Client: The target is 3,4-dihydroxy-2-butanone 4-phosphate synthase from Fokinia, an enzyme of riboflavin biosynthesis.

Its sequence: MKHDYHEVKEAVEALQNGLPILLYDAEKENECDVVVAAQAATAEIVNFMVTHCRGLVYVAISASIATKLSLKLQDVRGSNDFTAFTMSVDHIDSTTGISTMERAKTINALADPTSIAHSFKTPGHIFPIIARDGGLKTRKGHTESIVFLMQLANMHEAGAGCEVLDAKGFPLAGNDVFQFASEHKLICISVAQLLHIAMKR

The starting 73-residue minibinder: MSEYERRFVRRFRELMRLLDELPPGSEDFNRFTHRVQAIRFLAKHQGGSRDGYEYYYGQYRTILRRLRAVLRS

Structure prediction before any mutation:
């Protein structure tokens, strides 16, 4: 089984082409997430996330997007390294909001520069998570990594993510991450690779 | 790991196993998968105390009852 990460340039190109990638944080959380640009998410990609990754579908957003859309942090406890999530949302035109098609529309709307706060209703089925203003230099997590990837790709600063779980419901880790990437033909990169780029800038 | 954390994790794993009995991509699969994962997410980021896990464990019990009813029908 090959253990090589792809180049960050390959991940950026995949995201620009509307393709999902695999982002692995082997060092801090030991978790991997499938990621796609929120502007490029489709019902098919959401279906892949739900059926093959099985985690929660969320959207990492920049602080600028959160402010524009009036998305406010929820009260979290005990950690100064907390995950900065808001109330869940659905696009205002959703019926139930749960179908892969309606979730893709909600995800796309979070990246859409024409969206306003009233483009959404709460609660919904997509959890926005707000990246720290200082990005990866401030917090070394999947949220900041995703927003940084969107910046590198010159795309709107929102990326949809889903944690990948194994058959027993544990976070996919180790060799199984690279097996998953190979099986699904996903470009696979690490948070460490992104951090290295961010620190040199 | 506390007794409350172990009970929560055990119930989560039972729900994940039962979800595999639903047709992938069906409306029920989408609804139950989302609910199970949303509760896991909230327990992870807002829980971490006895009261937090007990609250979310109660929600999993309700979901389990409903999921079993769907699977029997």
């Amino acid at each position: 089984m090959k253990h090589d990460y792809h180049e960050v340039k390959e991940a950026v190109e995949a995201l620009q082409n509307g393709l999902p990638i695999l982002l692995y944080d082997a060092e801090k959380e030991n978790e991997c997430d499938v990621v796609v640009a929120a502007q490029a998410a489709t019902a098919e990609i959401v279906n892949f996330m739900v059926t093959h990754c099985r985690g929660l579908v969320y959207v990492a957003i920049s602080a600028s997007i959160a402010t524009k859309l009036s998305l406010k942090l929820q009260d979290v406890r005990g950690s100064n390294d907390f995950t900065a999530f808001t109330m869940s949302v659905d696009h205002i035109d959703s019926t139930t909001g749960i179908s892969t098609m309606e979730r893709a529309k909600t995800i796309n709307a979070l990246a859409d520069p024409t969206s306003i706060a009233h483009s959404f209703k709460t609660p919904g089925h997509i959890f926005p998570i707000i990246a720290r203003d200082g990005g990866l230099k401030t917090r070394k997590g999947h949220t900041e990594s995703i927003v940084f990837l969107m910046q590198l790709a010159n795309m709107h600063e929102a990326g949809a993510g889903c944690e990948v779980l194994d058959a027993k419901g544990f976070p996919l880790a180790g060799n199984d991450v690279f097996q998953f990437a190979s099986e699904h033909k996903l470009i696979c990169i690490s948070v460490a690779q992104l951090l290295h780029i961010a620190m040199k800038r | 790991m506390s007794e409350y954390e172990r009970r929560f994790v055990r119930r989560f794993r039972e729900l994940m196993r039962l979800l595999d009995e639903l047709p992938p991509g069906s409306e029920d699969f989408n609804r139950f998968t989302h609910r199970v994962q949303a509760i896991r997410f909230l327990a992870k980021h807002q829980g971490g105390s006895r009261d937090g896990y007990e609250y979310y464990y109660g929600q999993y019990r309700t979901i389990l009852r409903r999921l079993r009813a769907v699977l029997r029908s």

What is the site like?

Consultant: The target offers a hydrophobic patch of L56, F85, F127 and I129, with charged E31, R54 and E163 nearby. The binder lays its second helix across this patch, while its first helix reaches target R54, G169 and F170. Every structure and binding effect we discuss is computed, not measured.

Client: The first candidate is Q37G/L42F. Binder Q37 hydrogen-bonds to the target's R54 backbone and rests on G55 and L56, while L42 contacts target F85.

Consultant: It is predicted to bind far worse than the start. F42 reaches target F85 and F127, but G37 only grazes L56, and binder F41 loses F127. Removing glutamine's hydrogen bond and putting flexible glycine in a helix may both cost.

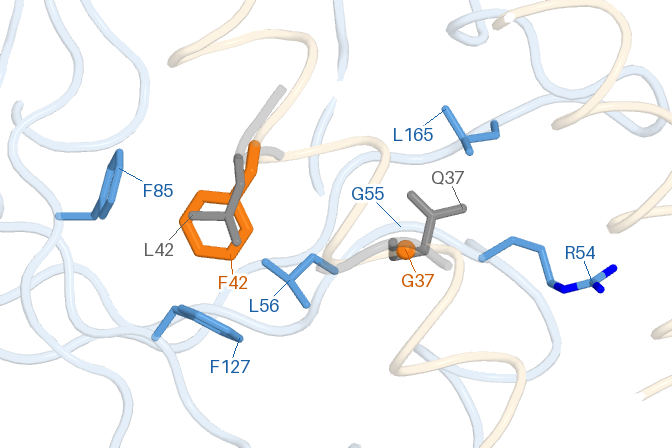
Q37G/L42F near target R54, L56, F85 and F127, with old side chains gray, new ones orange and target residues blue. These views use one predicted model apiece and draw its polar contacts as dashes; a bond that most other predictions lack is treated as absent in the text.

Client: What about T33H/G47A? T33 only brushes target V50 and R54, and loop residue G47 has no lasting contact.

Consultant: This is a better predicted binder and becomes the current lead. H33 lies against target V50 and R54 and hydrogen-bonds to the R54 backbone, while binder L42 gains target F127. Histidine's longer reach and polar ring are the likely help, though A47, which makes no steady contact, is not tested separately.

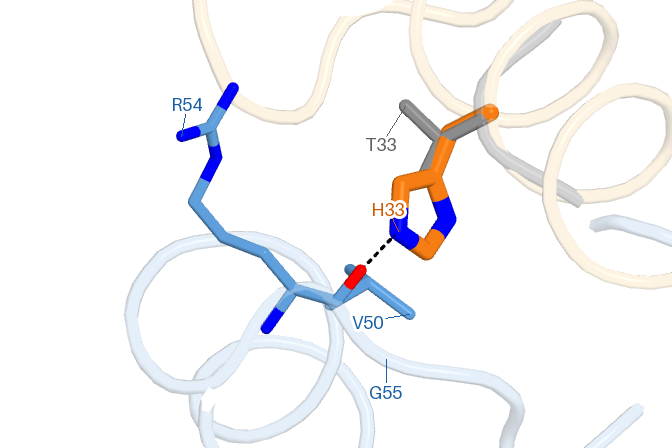
T33H beside target V50, R54 and G55.

Client: On that lead, R13V/G48R? In the first helix, R13 bonds to the target's K168 backbone and leans on F170. Loop residue G48 skims target R77.

Consultant: Predicted binding is about the same, so the lead stays. V13 keeps target F170 and R48 meets R77, while binder H45 loses its backbone bond to R77. The K168 bond seems dispensable, unless the new packing offsets its loss.

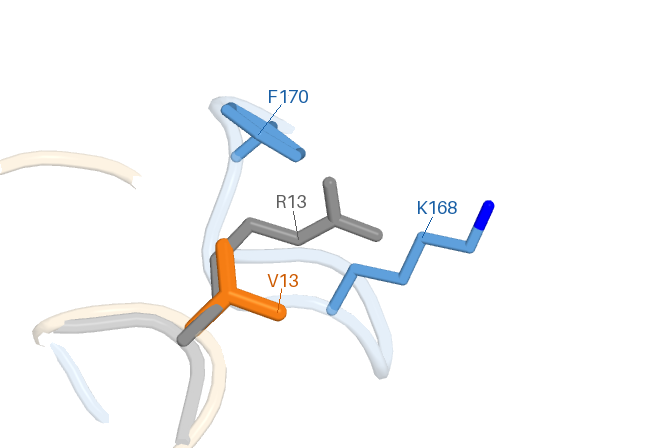
R13V with target K168 and F170.

Client: And F12L/N30F/R31K/A38V? F12 sits on target G169, N30 lies loosely near V50 and T100, R31 contacts I98, and A38 contacts F127.

Consultant: It is predicted to bind worse. F30 settles on target V50 and T100, and K31 and V38 keep their partners. However, L12 has no stable contact and binder R13 leaves target K168 and F170, so a loosened first helix may be responsible.

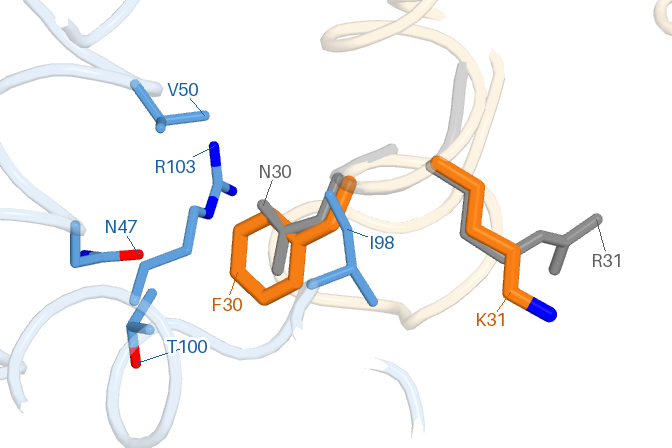
N30F/R31K near target V50, I98 and T100.

Client: How does H34Y/Y53W fare? H34 rests on target I98 and H125, while Y53, in the third helix, has no regular partner.

Consultant: The score is essentially unchanged, and neither edit is kept. Y34 adds target L56 and a hydrogen bond to the G124 backbone, while W53 stays out of contact. Binder A38 loses target F127, perhaps cancelling the gain.

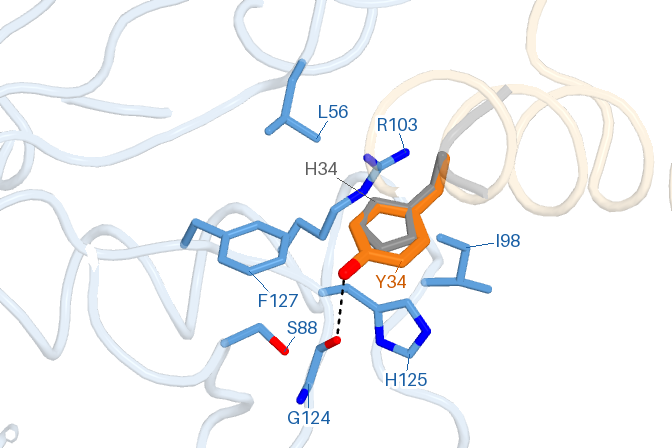
H34Y among target L56, I98, G124 and H125.

Client: Consider L42R/Q46E. L42 lies on target F85 and F127, and Q46 touches F85 and bonds to the D75 backbone.

Consultant: The pair is predicted to diminish binding sharply. R42 trades the aromatic rings for a hydrogen bond to target Q74, and E46 hardly reaches F85. Charges probably suit this greasy patch poorly, and glutamate cannot donate a hydrogen bond as glutamine does.

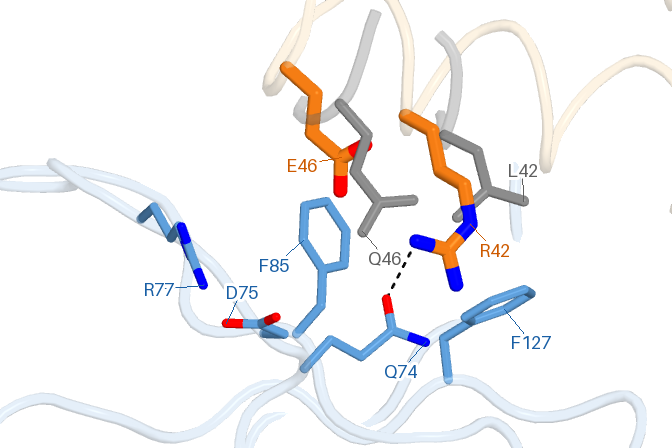
L42R/Q46E near target Q74, D75, F85 and F127.

Client: F12M/P24A/Q37R/Q46T? F12 meets target G169, loop residue P24 grazes T51, and Q37 and Q46 bond to the R54 and D75 backbones.

Consultant: This candidate is far inferior by the score, with no reliable placement on the target. Replacing both hydrogen-bonding glutamines is a plausible cause, but the four edits cannot be separated.

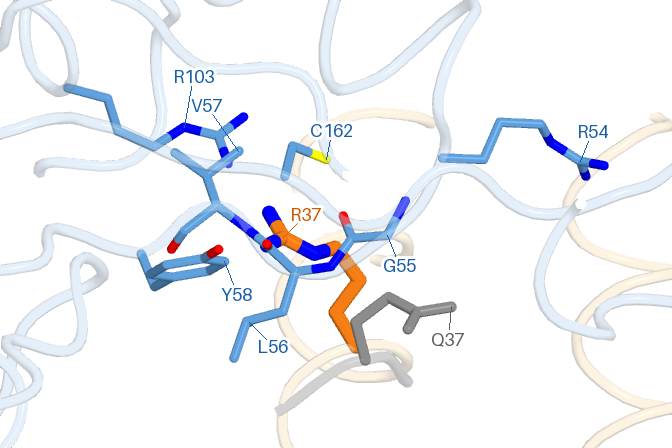
Q37R, overlaid on the lead's pose, near target R54, G55 and L56.

Client: What of G25H/A38V? Loop residue G25 lightly touches target N47 and T51, and A38 faces F127.

Consultant: It is a much poorer predicted binder. H25 hydrogen-bonds to target N47 and V38 retains F127, but binder F41 and L42 both lose that ring. Branched valine may disturb its neighbours' packing, or the loop may need glycine's flexibility.

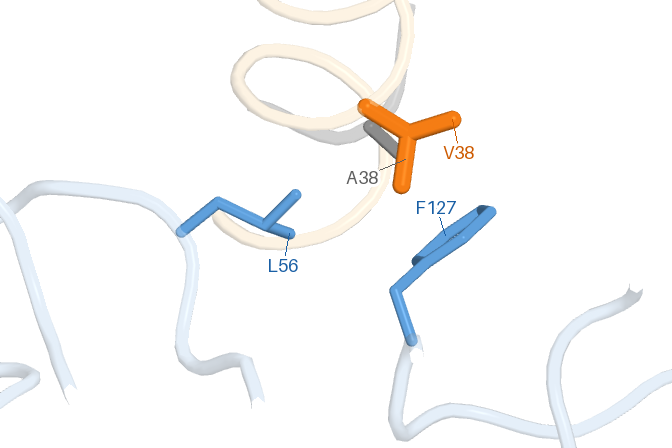
A38V beside target L56 and F127.

Client: And R31G/Q37E? R31 leans on target I98, while Q37 lies over G55 and L56 and bonds to the R54 backbone.

Consultant: Predicted binding is far worse, and the binding mode is uncertain. Glutamate keeps glutamine's shape but lacks its hydrogen-bond donor, which may matter against the target's backbone. Glycine could also weaken the second helix.

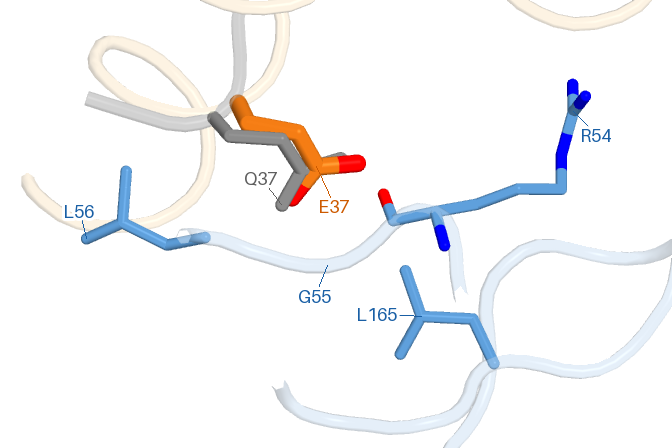
Q37E near target R54, G55 and L56.

Client: Take A38M/R40L. A38 contacts target F127, and R40 forms a salt bridge with target E163.

Consultant: These edits are predicted to diminish binding greatly, leaving no trustworthy pose. Leucine cannot pair with a carboxylate, so the missing salt bridge is a suspect, although methionine may contribute.

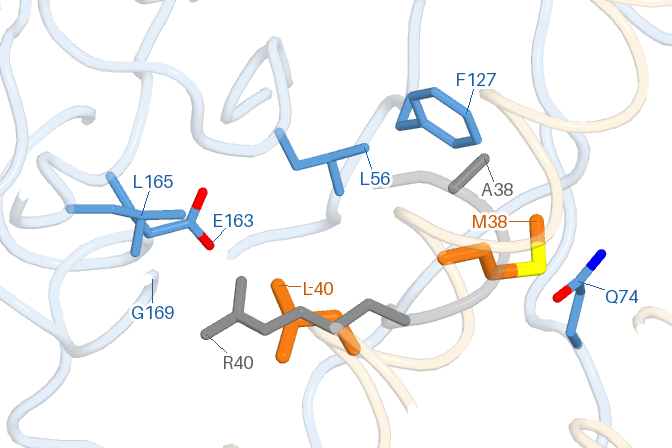
A38M/R40L near target F127 and E163.

Client: How about F12R/R40Q/L42Y/Q46N? The old residues engage target G169, E163, the F85 and F127 rings, and the D75 backbone, respectively.

Consultant: It is predicted to bind much worse. R12 and Q40 have no steady partners. Y42 moves to target L73, and N46 to K72 and L73, bonding to the latter's backbone. The binder appears to shift after losing several anchors together.

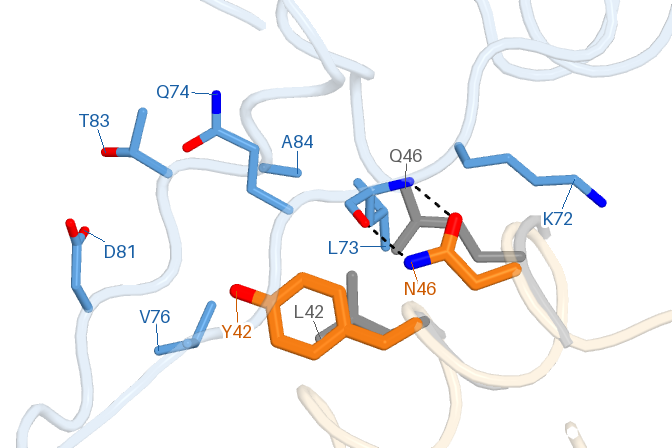
L42Y/Q46N near target K72, L73 and Q74, with the old binder overlaid on the new pose.

Client: F12I/R40I, then? F12 covers target G169, and R40 pairs with E163.

Consultant: By the score it is far inferior, and no dependable complex emerges. Isoleucine offers neither a flat ring to lie on the target's glycine nor a charge for its glutamate. Either loss could explain this.

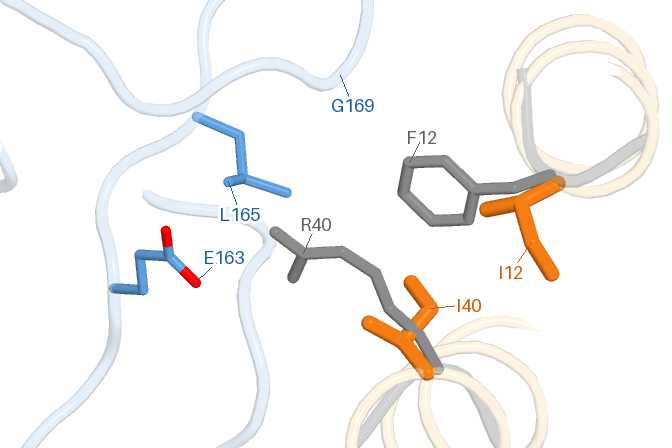
F12I/R40I, overlaid on the lead's pose, near target E163, L165 and G169.

Client: What happens with R13L/A38I? R13 contacts target F170 and the K168 backbone, and A38 touches F127.

Consultant: That gives a far poorer predicted binder. L13 shifts to target K168 and G169, and I38 touches L56 and F127. Binder L42 loses target F127, and H45 loses R77 and F85. Since valine at binder position 13 seems tolerated, I suspect branched I38 of unseating the second helix.

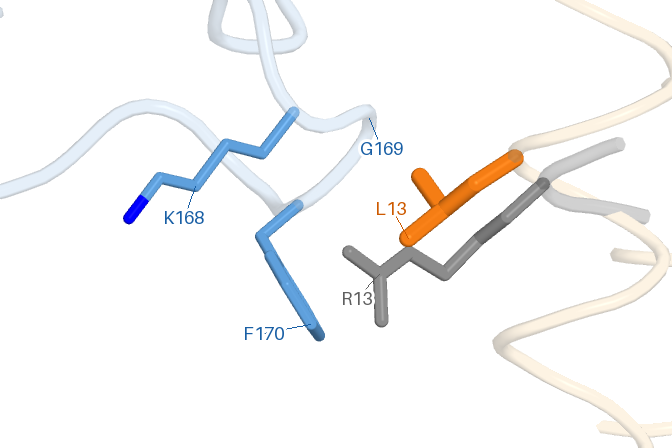
R13L beside target K168, G169 and F170.

Client: And F12N/H33M/Q37M/L42K? F12 rests on target G169, H33 and Q37 bond to the R54 backbone, and L42 contacts F85 and F127.

Consultant: It is predicted to bind far worse, with no credible docking position. Methionines cannot replace those hydrogen bonds, and lysine brings charge to an aromatic patch. These are likely costs, though none is isolated.

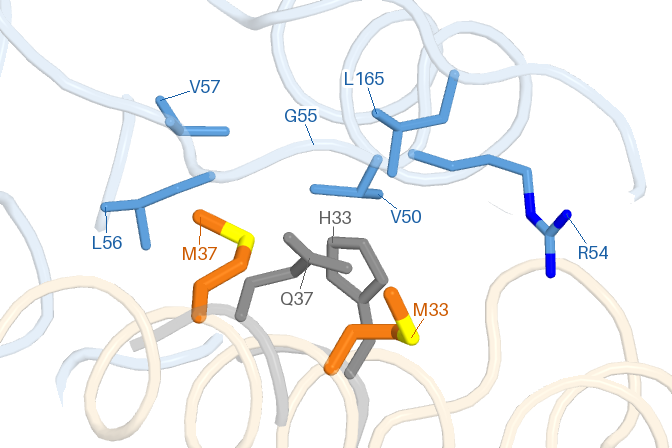
H33M/Q37M, overlaid on the lead's pose, near target V50, R54 and L56.

Client: What about R13K/P24W/E27D/R40M? R13 meets target K168 and F170, P24 brushes T51, E27 has no steady partner, and R40 pairs with E163.

Consultant: The set is predicted to diminish binding severely, and its pose is unresolved. Position 40 again loses its charge, a possible common cause, though bulky tryptophan could also distort the binder's loop.

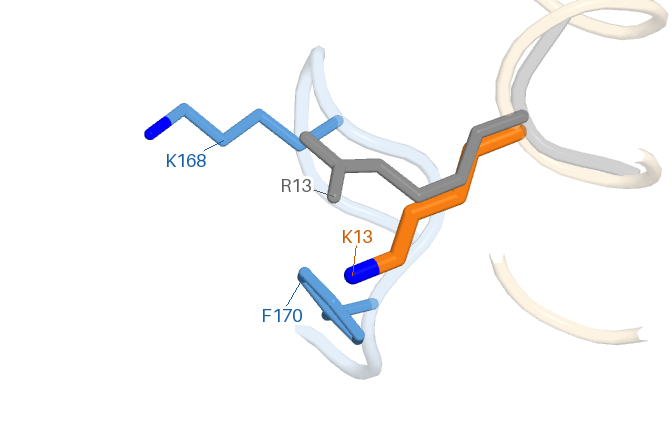
R13K, overlaid on the lead's pose, near target K168 and F170.

Client: How does F12Y/N30L/H34Y/K44R do? F12 lies on target G169, N30 loosely borders T100, H34 contacts I98 and H125, and K44 now only grazes E31.

Consultant: It is predicted to boost binding, and all four edits enter the current lead. Y12 keeps its ring on target G169 and adds a backbone hydrogen bond there. L30 packs against target T100, Y34 adds L56 and a bond to the G124 backbone, and R44 bridges both E31 and E163. Binder R13 and Q37 lose their bonds to the target's backbone. The new contacts presumably outweigh that, but no single edit earns the credit, and H34Y shows no gain when paired with Y53W.

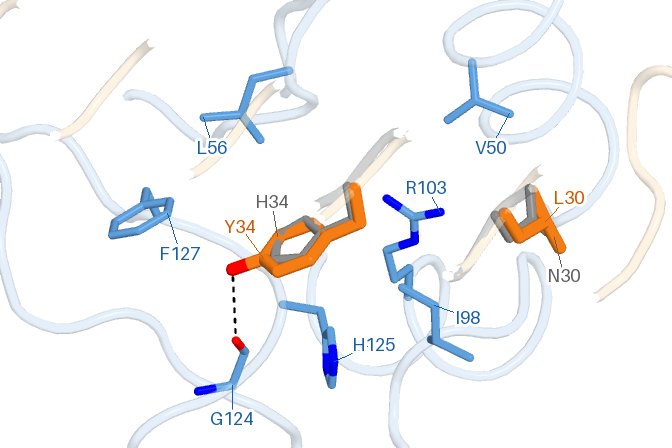
N30L/H34Y near target L56, I98, G124 and H125.

Client: From there, A38R/G48R? A38 now only skims target L56 and F127, and G48 skims R77.

Consultant: It is predicted to bind about equally, so the lead stands. R38 lies on target F127 while binder L42 loses it, and R48 stays marginal. Position 38 can evidently take a long, flexible side chain here, so size alone does not explain the earlier results.

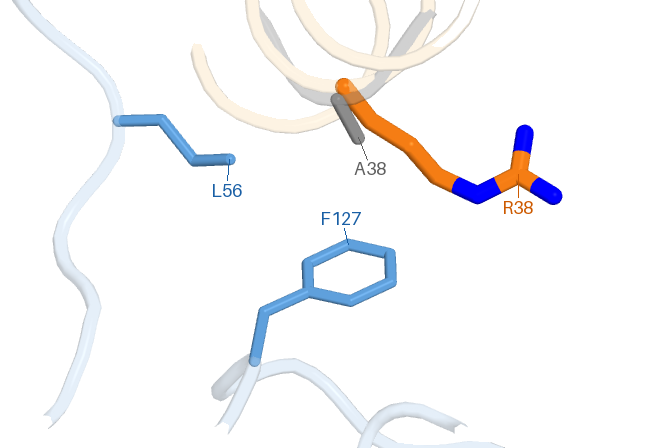
A38R beside target L56 and F127.

Client: And G48R/D51E? G48 is just within reach of target R77, and third-helix D51 has no lasting contact.

Consultant: The score is about level, and neither edit is kept. R48 still only grazes target R77, and E51 finds no partner, probably because both lie outside the core interface. Binder H45 loses its backbone bond to R77 without evident cost.

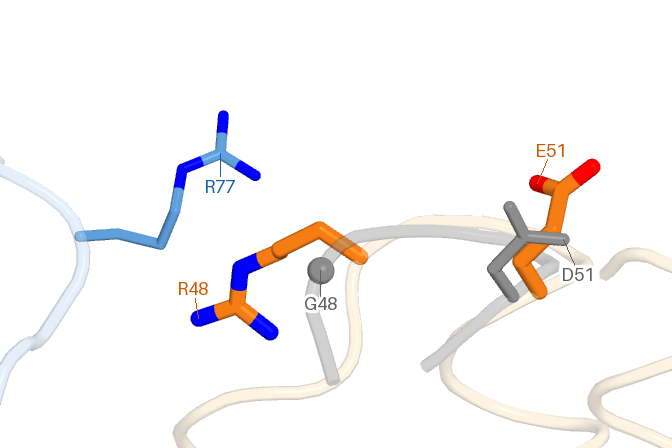
G48R/D51E near target R77.

Client: Which design comes out best overall?

Consultant: The one carrying F12Y/N30L/T33H/H34Y/K44R/G47A. It is a better predicted binder than the start, and its interface is modelled with confidence.

Its sequence: MSEYERRFVRRYRELMRLLDELPPGSEDFLRFHYRVQAIRFLARHQAGSRDGYEYYYGQYRTILRRLRAVLRS

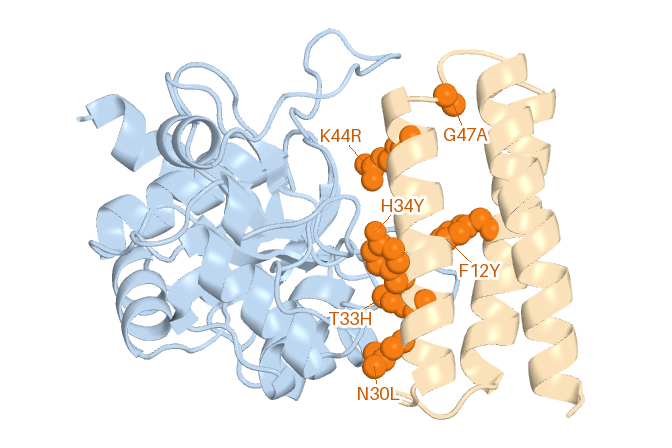
The final complex, with the target pale blue, the binder pale orange and side chains that differ from the start as orange spheres.

Client: So what does this target want from a binder?

Consultant: The predictions favor a hydrophobic centre, with binder F41 and L42 on the target's F85 and F127. Around it they favor side chains that both pack and hydrogen-bond to the target's backbone: Y12 at G169, H33 at R54 and G55, Y34 at G124, and Q46 at D75. Binder Q37 fits over target G55 and L56, and L30 against T100. Charges pair up at the edges, with binder R40 and R44 facing target E163 and E31, and binder D20 facing target R54.

They disfavor replacing binder Q37, R40, L42 or Q46, removing the aromatic ring at position 12, or putting valine or isoleucine at 38. Changes at 48, 51 and 53 appear to offer little. Because every candidate combines edits, these preferences are inferred from patterns across them.